# Shaping a minibinder against ribose-5-phosphate isomerase

This site on ribose-5-phosphate isomerase mixes aliphatic and aromatic side chains with charged groups and stretches of loop backbone. The chemical problem is to cover the greasy parts while giving polar groups a partner or leaving them access to water. Our binder has 71 residues and approaches the site with two helices. All structures and outcomes here are computed predictions, and none has been measured.

Target sequence: MNESIKMNGVVSDMKNVLFVCTGNTCRSPMAEALFKSIVEAKGLDNKYTCSSAGVYAFEGDGASFEAIEAMRKYGLDISGHYARVLDIDMIRDAYVVLTMTRDHKRMILDVYPEAADKVFTLKEYAGYSKNDWDISDPFGYGVEVYEDCAEEIETALLRILDKL

Starting binder: SEAEEKREAAELQKEATRLRWMAQLLQDAMERADEDSEEYKEDLAEYEEAMEELEAIDAELREAHPRGLVP

The predicted pose of the binder on its target:
């Protein structure tokens, strides 16, 4: 029995990966940009979309200067990013929710435990050990720390492709 | 100190996040309930209280972070 599955480019069939940090100005915009770049390079952009939000964000804030500079090293431009406040509808619509830290994951699940089967830290989902599930907040440090953070995120993102 | 201010802001951010999410859950419950029910009236009162507290916390955090103290 041979069954062929054809995808007709319907947007509602796309699997959205939602990245979450605190303010949606540093880590999660970088994760979103890097993931979009990776899926495009792998020819997976017809299957996966991505977005980002913050558990405590000021709507409309731009990405931090250091995050914008770090992404330029990858040839990516996030200067058009606008911060979004995470809400329950975004979680319901997401295929999977990937948080930067265990604290973000705990904050979501404390209030919305129904999402437990789709909320993970990024590094947890990538298969890292529990003591290494957090991507530290680079806020308050220079561009080099943001670049280190971006590299950590990128490495984890490459590992999750086999899990999606 | 700057470290103390950052920690205090982080605790307020956590409280604001819990209040906002609780308000979203209360809205969801109210949408499914009979508007004349006791459950709806209780949820509405809790919702309004949470929104008032959230507004106060957000104002405090905005005032404390005009120069990039926001994480």
């Amino acid at each position: 029995m041979n069954e062929s599955i054809k995808m007709n480019g319907v947007v509602s069939d796309m699997k959205n990966v939602l990245f979450v940090c605190t303010g949606n100005t540093c880590r999660s915009p970088m994760a979103e940009a890097l993931f979009k770049s990776i899926v495009e390079a792998k020819g997976l952009d017809n299957k996966y979309t991505c977005s980002s939000a913050g558990v405590y964000a000021f709507e409309g804030d731009g990405a931090s200067f250091e995050a914008i500079e770090a992404m330029r090293k990858y040839g990516l431009d996030i200067s058009g990013h606008y911060a979004r406040v995470l809400d329950i509808d975004m979680i319901r619509d997401a295929y999977v929710v990937l948080t930067m830290t265990r604290d973000h994951k705990r904050m979501i699940l404390d209030v919305y435990p129904e999402a437990a089967d789709k909320v993970f830290t990024l590094k947890e989902y990538a298969g890292y050990s529990k003591n290494d599930w957090d991507i530290s907040d680079p806020f308050g440090y220079g561009v080099e720390v943001y670049e280190d953070c971006a590299e950590e995120i990128e490495t984890a993102l490459l590992r999750i492709l086999d899990k999606l | 100190s700057e470290a103390e201010e950052k920690r205090e802001a982080a605790e307020l951010q956590k409280e604001a996040t819990r209040l906002r999410w609780m308000a979203q859950l209360l809205q969801d419950a109210m949408e499914r309930a009979d508007e004349d029910s006791e459950e709806y009236k209780e949820d509405l009162a809790e919702y309004e209280e949470a929104m008032e507290e959230l507004e106060a916390i957000d104002a405090e955090l905005r005032e404390a972070h005009p120069r990039g103290l926001v994480p």

Each variant is built on the best design so far, called the reference, and compared with it. Substitutions are always in the binder.

## Leu61Lys and Leu69Val

Leu61, in helix 2, rests against target Tyr56, while loop residue Leu69 has no lasting contact. This variant is predicted to bind worse, and we keep the reference. Its pose is too uncertain to assign contacts. A charge replacing a hydrophobic partner of Tyr56 may be responsible, but the substitutions cannot be separated.

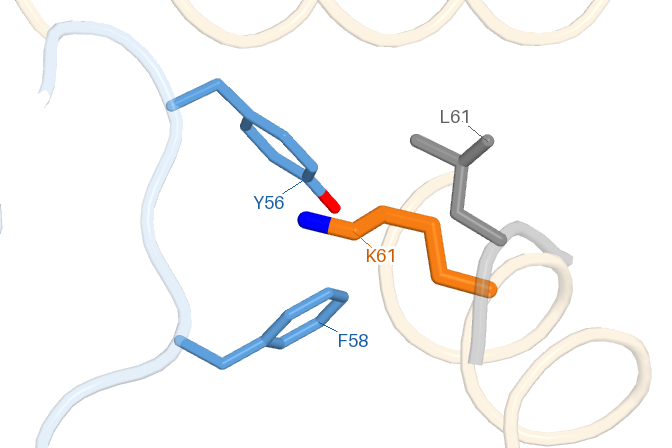
Leu61Lys laid onto the reference pose, with the old side chain gray, the new one orange, and target Tyr56 and Phe58 blue. These views use one predicted model apiece and draw its polar contacts as dashes; some don't hold up in repeat predictions, and the text doesn't count them.

## Glu8Arg

Glu8, in helix 1, makes no persistent contact with the target. The predicted interaction is essentially unaffected, so the reference stays. Arginine finds no partner either, which probably explains why reversing the charge matters little. Elsewhere, binder Leu69 now meets target Phe139.

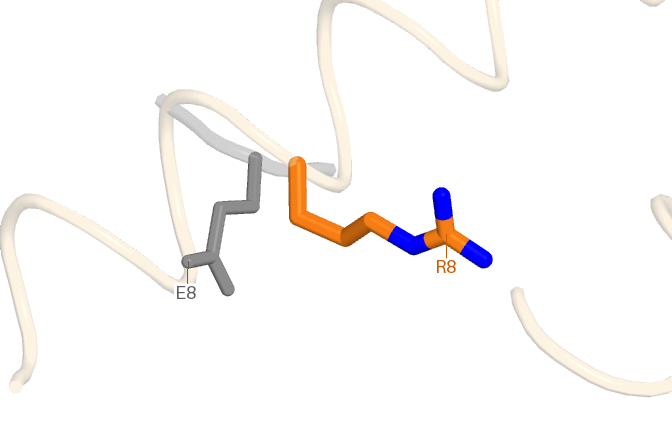
Glu8Arg, with no target residue near enough to draw.

## Val70Ile

Val70, in the binder's tail, only grazes target Phe139. The computed outcome is no real change in binding, and the reference stands. Isoleucine lies against target Thr22, Gly23, Tyr56 and Phe58, and its backbone hydrogen-bonds to target Thr25. More contact need not mean a better design.

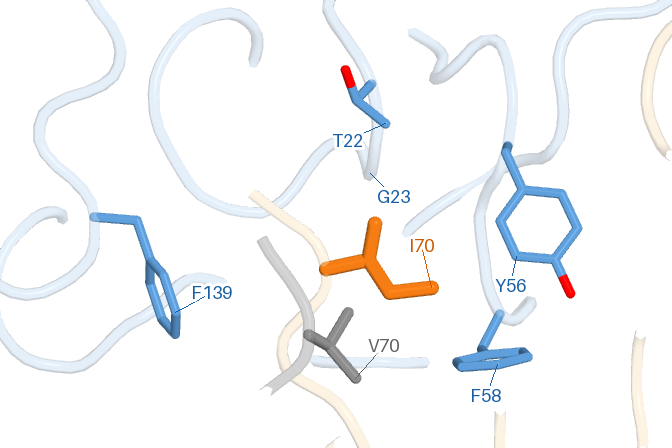
Val70Ile among target Thr22, Gly23, Tyr56, Phe58 and Phe139.

## Gln24Asn

Gln24, in helix 1, leans on target Ile88. The variant is predicted to bind far worse and is dropped. No reliable pose emerges. Asparagine keeps the amide but is one methylene shorter, which suggests that reach matters here.

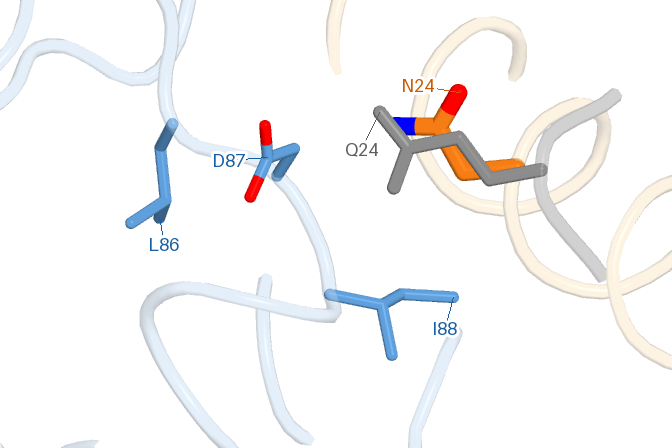
Gln24Asn beside target Leu86, Asp87 and Ile88.

## Trp21Leu

Trp21, in helix 1, covers a hydrophobic patch of target Leu86, Ile88, Ile91, Ile108, Val111 and Tyr112. The modelled interaction benefits greatly, and this variant becomes the reference.

Leucine touches a smaller area, target Asp87, Ile88 and Val111. However, binder Arg18 now reaches target Val111 and binder Leu25 reaches target Tyr112, although binder Arg62 leaves target Phe58. Removing the bulky indole plausibly lets the surrounding helix settle against the surface.

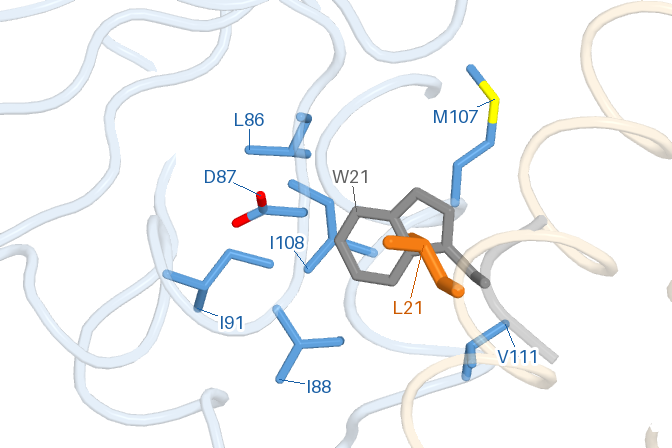
Trp21Leu at the target patch that includes Leu86, Asp87, Ile88 and Val111.

## Gln24Tyr and His65Phe

Gln24 now contacts target Asp87 and Ile88 and hydrogen-bonds to the latter's backbone. His65, in helix 2, touches target Phe58 and hydrogen-bonds to target Asp61. The outcome is a large loss of predicted binding, so neither substitution is kept.

Tyrosine retains the packing without the hydrogen bond, phenylalanine has no stable contact, and binder Arg20 loses its bond to the target's Val55 backbone. Lost polar pairing is a likely cause, though either substitution could dominate.

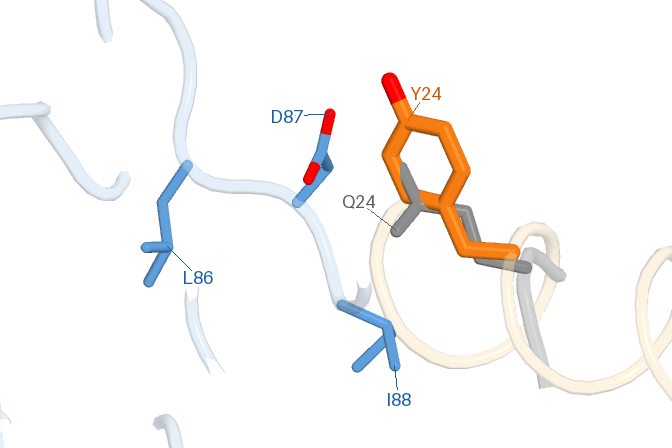
Gln24Tyr beside target Leu86, Asp87 and Ile88.

## Asp28Glu and Val70Ile

Asp28, in helix 1, forms a salt bridge with target Arg92, and Val70 in this reference rests on target Phe58. The variant is predicted to bind better, and both substitutions carry forward.

Both contacts persist, while Glu28 comes near the like charge of target Asp89 and binder Gln24 leaves target Asp87. The longer acid might bridge more comfortably, but the contacts offer no clear explanation. Val70Ile was neutral on a different reference, so we cannot assign the credit.

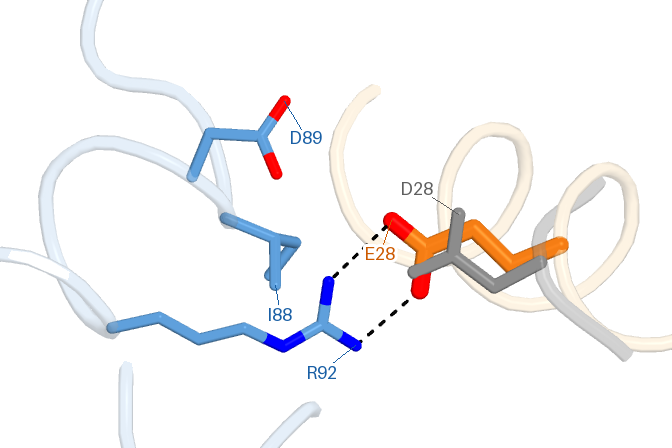
Asp28Glu near target Ile88, Asp89 and Arg92.

## Gln13Ile

Gln13, in helix 1, lies against target Tyr56. The computed interaction is about the same, leaving the reference in place. Isoleucine keeps that contact and adds target Thr22, so the amide appears dispensable.

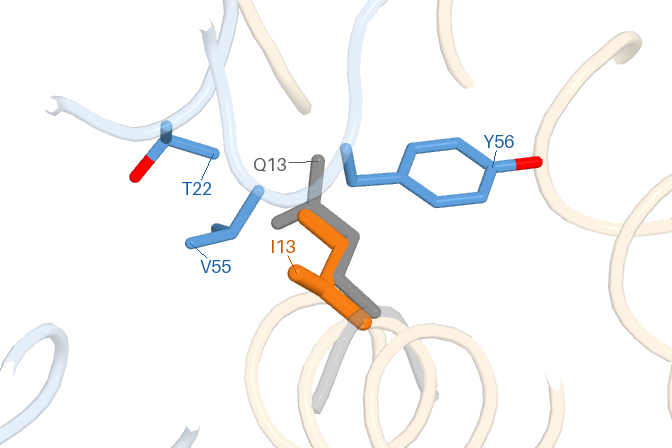
Gln13Ile with target Thr22, Val55 and Tyr56.

## Thr17Val and Asp58Ile

Thr17, in helix 1, touches target Val55 and Met107 and hydrogen-bonds to the Val55 backbone. Asp58, in helix 2, hydrogen-bonds to target Tyr56. The result is a loss of predicted binding, and the pair is set aside.

Valine preserves the packing and adds target Tyr56, but isoleucine makes no lasting contact, and both hydrogen bonds disappear. Nonpolar surface seemingly fails to repay the loss of one or both.

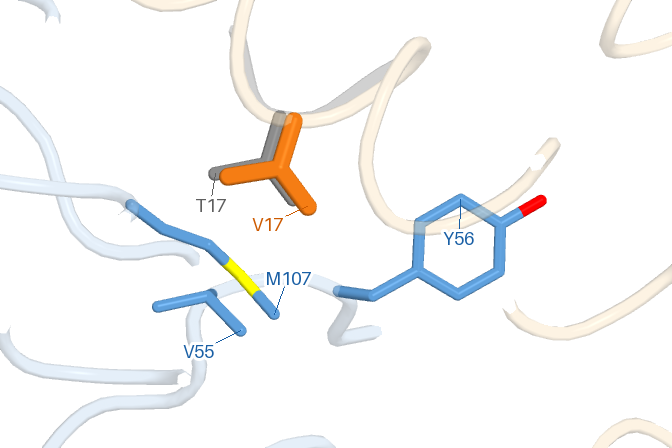
Thr17Val with target Val55, Tyr56 and Met107.

## Lys14Arg and Gln24Thr

Lys14, in helix 1, pairs with target Asp103 and lies along target Met107, while Gln24 bonds to the target's Ile88 backbone. This variant is expected to bind far worse, and the reference holds.

Arginine reproduces the lysine's contacts. Threonine still touches Ile88 but lacks the hydrogen bond. That points toward position 24, in line with Gln24Asn, without clearing the arginine.

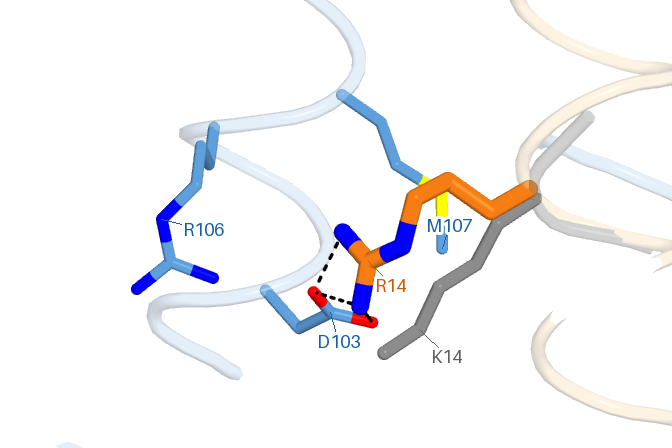
Lys14Arg near target Asp103, Arg106 and Met107.

## Gln13Glu

Gln13, resting on target Tyr56, here becomes an acid of similar shape. The predicted interaction suffers, so glutamine stays. Glutamate still touches the ring, but binder His65 loses target Phe58 and Asp61 while the tail gains contacts. Since isoleucine is tolerated, the likely cost is placing a negative charge at the interface.

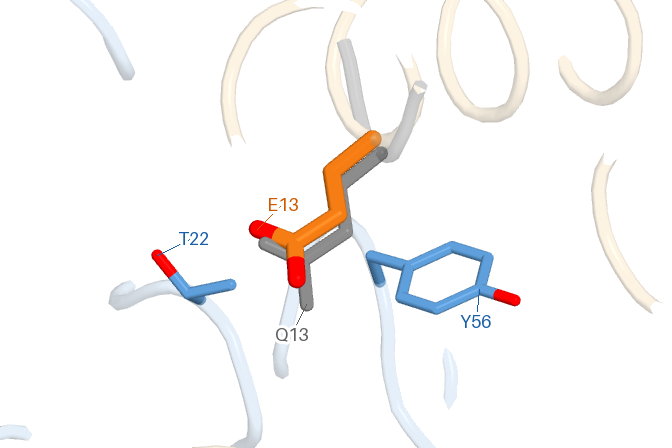
Gln13Glu beside target Thr22 and Tyr56.

## Leu21Val

Leu21 sits against target Asp87, Ile88 and Val111. The outcome is a large loss of modelled binding, and leucine is retained.

Valine still meets Ile88 and Val111, but binder Lys14 loses its salt bridge and binder Thr17 its packing. A short, beta-branched residue may seat the helix poorly. Taken with tryptophan, this suggests a preference for intermediate size.

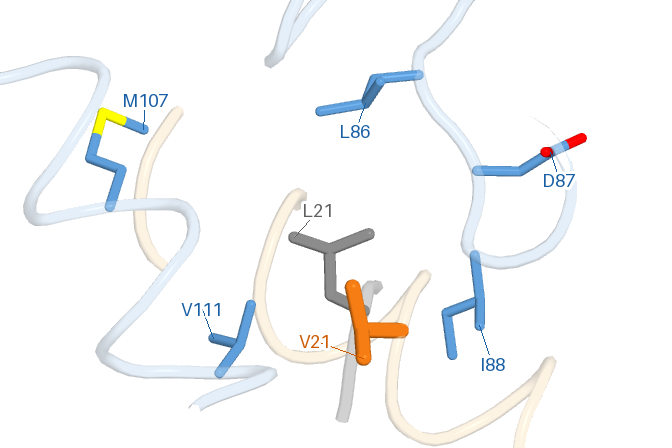
Leu21Val among target Leu86, Asp87, Ile88, Met107 and Val111.

## Glu31Asp and Pro66Lys

Neither Glu31 in helix 1 nor Pro66 in helix 2 consistently touches the target. The variant is predicted to bind better and becomes the reference. The new residues also lack stable contacts, so the interface does not explain the gain. Replacing a helical proline might alter the binder's own conformation, but that is conjecture, and neither substitution is tested alone.

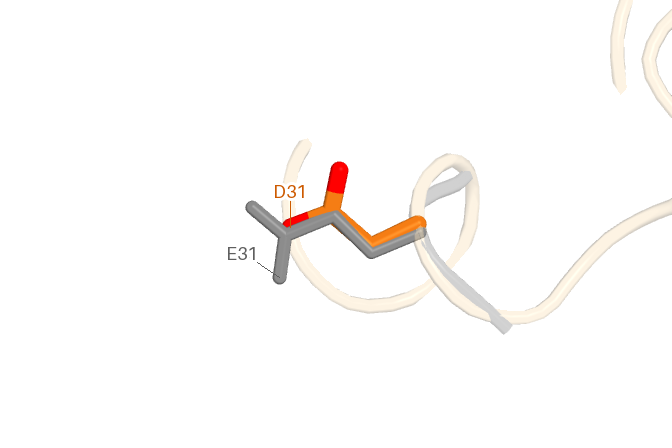
Glu31Asp, with no target residue within drawing range.

## Lys14Leu and Leu61Tyr

Lys14 bridges to target Asp103 and touches target Met107, while Leu61 contacts target Tyr56. The computed interaction suffers badly, and both substitutions are discarded. The new residues keep the same neighbours, but leucine cannot form the salt bridge. Covering an acid without compensating its charge could be costly, as could the tyrosine's bulk.

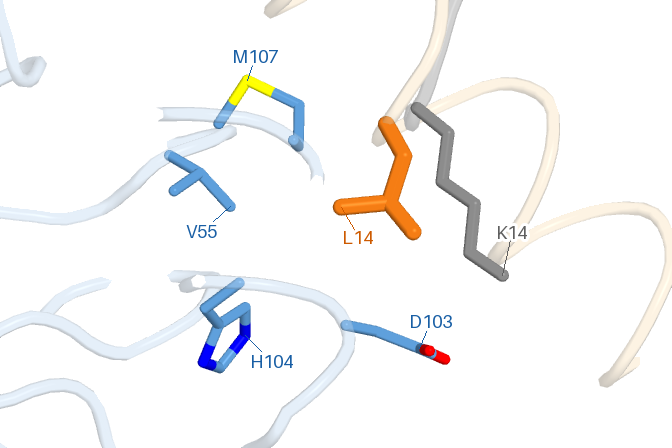
Lys14Leu among target Val55, Asp103, His104 and Met107.

## Leu61Ser

Here Leu61, the neighbour of target Tyr56, changes alone. The outcome is a loss of predicted binding, and the reference is unchanged. Serine touches Tyr56 and even hydrogen-bonds to it. That bond seems worth less than leucine's aliphatic surface, a reading compatible with the lysine and tyrosine variants.

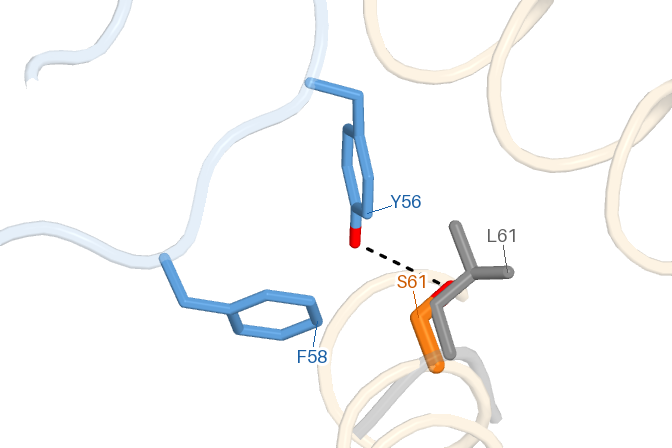
Leu61Ser beside target Tyr56 and Phe58.

## Thr17Met and Leu61Tyr

Thr17 bonds to the target's Val55 backbone, and Leu61 leans on target Tyr56. This variant is predicted to bind far worse and is not kept.

Methionine contacts target Val55, Met107 and Ile108 without the hydrogen bond, and binder Arg20 loses its bond to the target's Leu86 backbone. Those losses may matter, but Tyr61, still against Tyr56, also appears in an earlier poor variant and could share the blame.

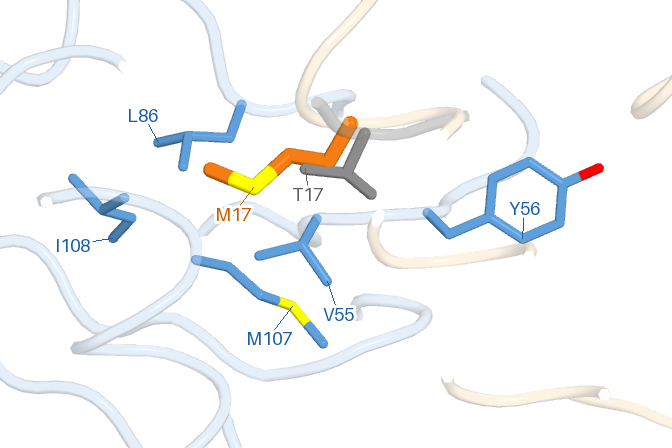
Thr17Met among target Val55, Tyr56, Leu86, Met107 and Ile108.

## Arg20Ile

Arg20, in helix 1, lies on target Val85 and hydrogen-bonds to the backbones of target Val55 and Leu86. The modelled interaction suffers greatly, so arginine stays.

Isoleucine touches target Tyr56 and Val85, but its side chain cannot donate hydrogen bonds, and binder Leu21 loses target Asp87 and Ile88. Arginine probably anchors the helix by linking two target loops.

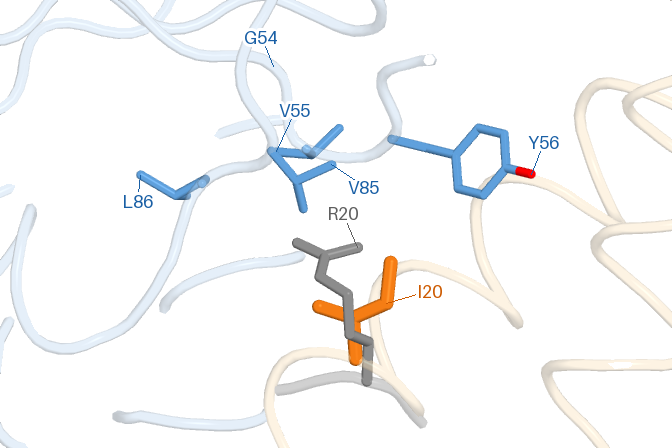
Arg20Ile among target Gly54, Val55, Tyr56, Val85 and Leu86.

## The resulting design

The best design carries Trp21Leu, Asp28Glu, Glu31Asp, Pro66Lys and Val70Ile, and is predicted to bind far better than the start, with a confidently modelled interface.

Its sequence: SEAEEKREAAELQKEATRLRLMAQLLQEAMDRADEDSEEYKEDLAEYEEAMEELEAIDAELREAHKRGLIP

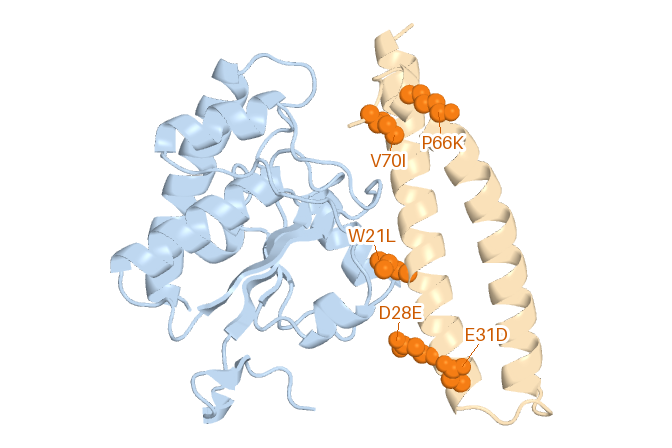
The whole complex, with the target pale blue, the binder pale orange and side chains that differ from the start as orange spheres.

## What this target wants from a binder

The predictions favor an interface carried mainly by helix 1. At binder position 21, facing target Ile88 and Val111, they strongly prefer leucine to either bulky tryptophan or short valine. Beside it they favor long polar side chains that reach the target's backbone, namely Arg20 and Gln24. Binder Thr17 and Lys14 also look worth keeping, for a backbone hydrogen bond and a salt bridge respectively, though that evidence comes from paired substitutions. An acid at position 28 complements target Arg92.

Around target Tyr56, the predictions favor leucine at binder position 61 and an uncharged residue at 13. Binder Asp58 and His65 add hydrogen bonds from helix 2, although their individual value is untested. The changes to avoid are shortening Gln24, placing an acid at 13, and trading the binder's hydrogen bonds to the target backbone for hydrophobic contact.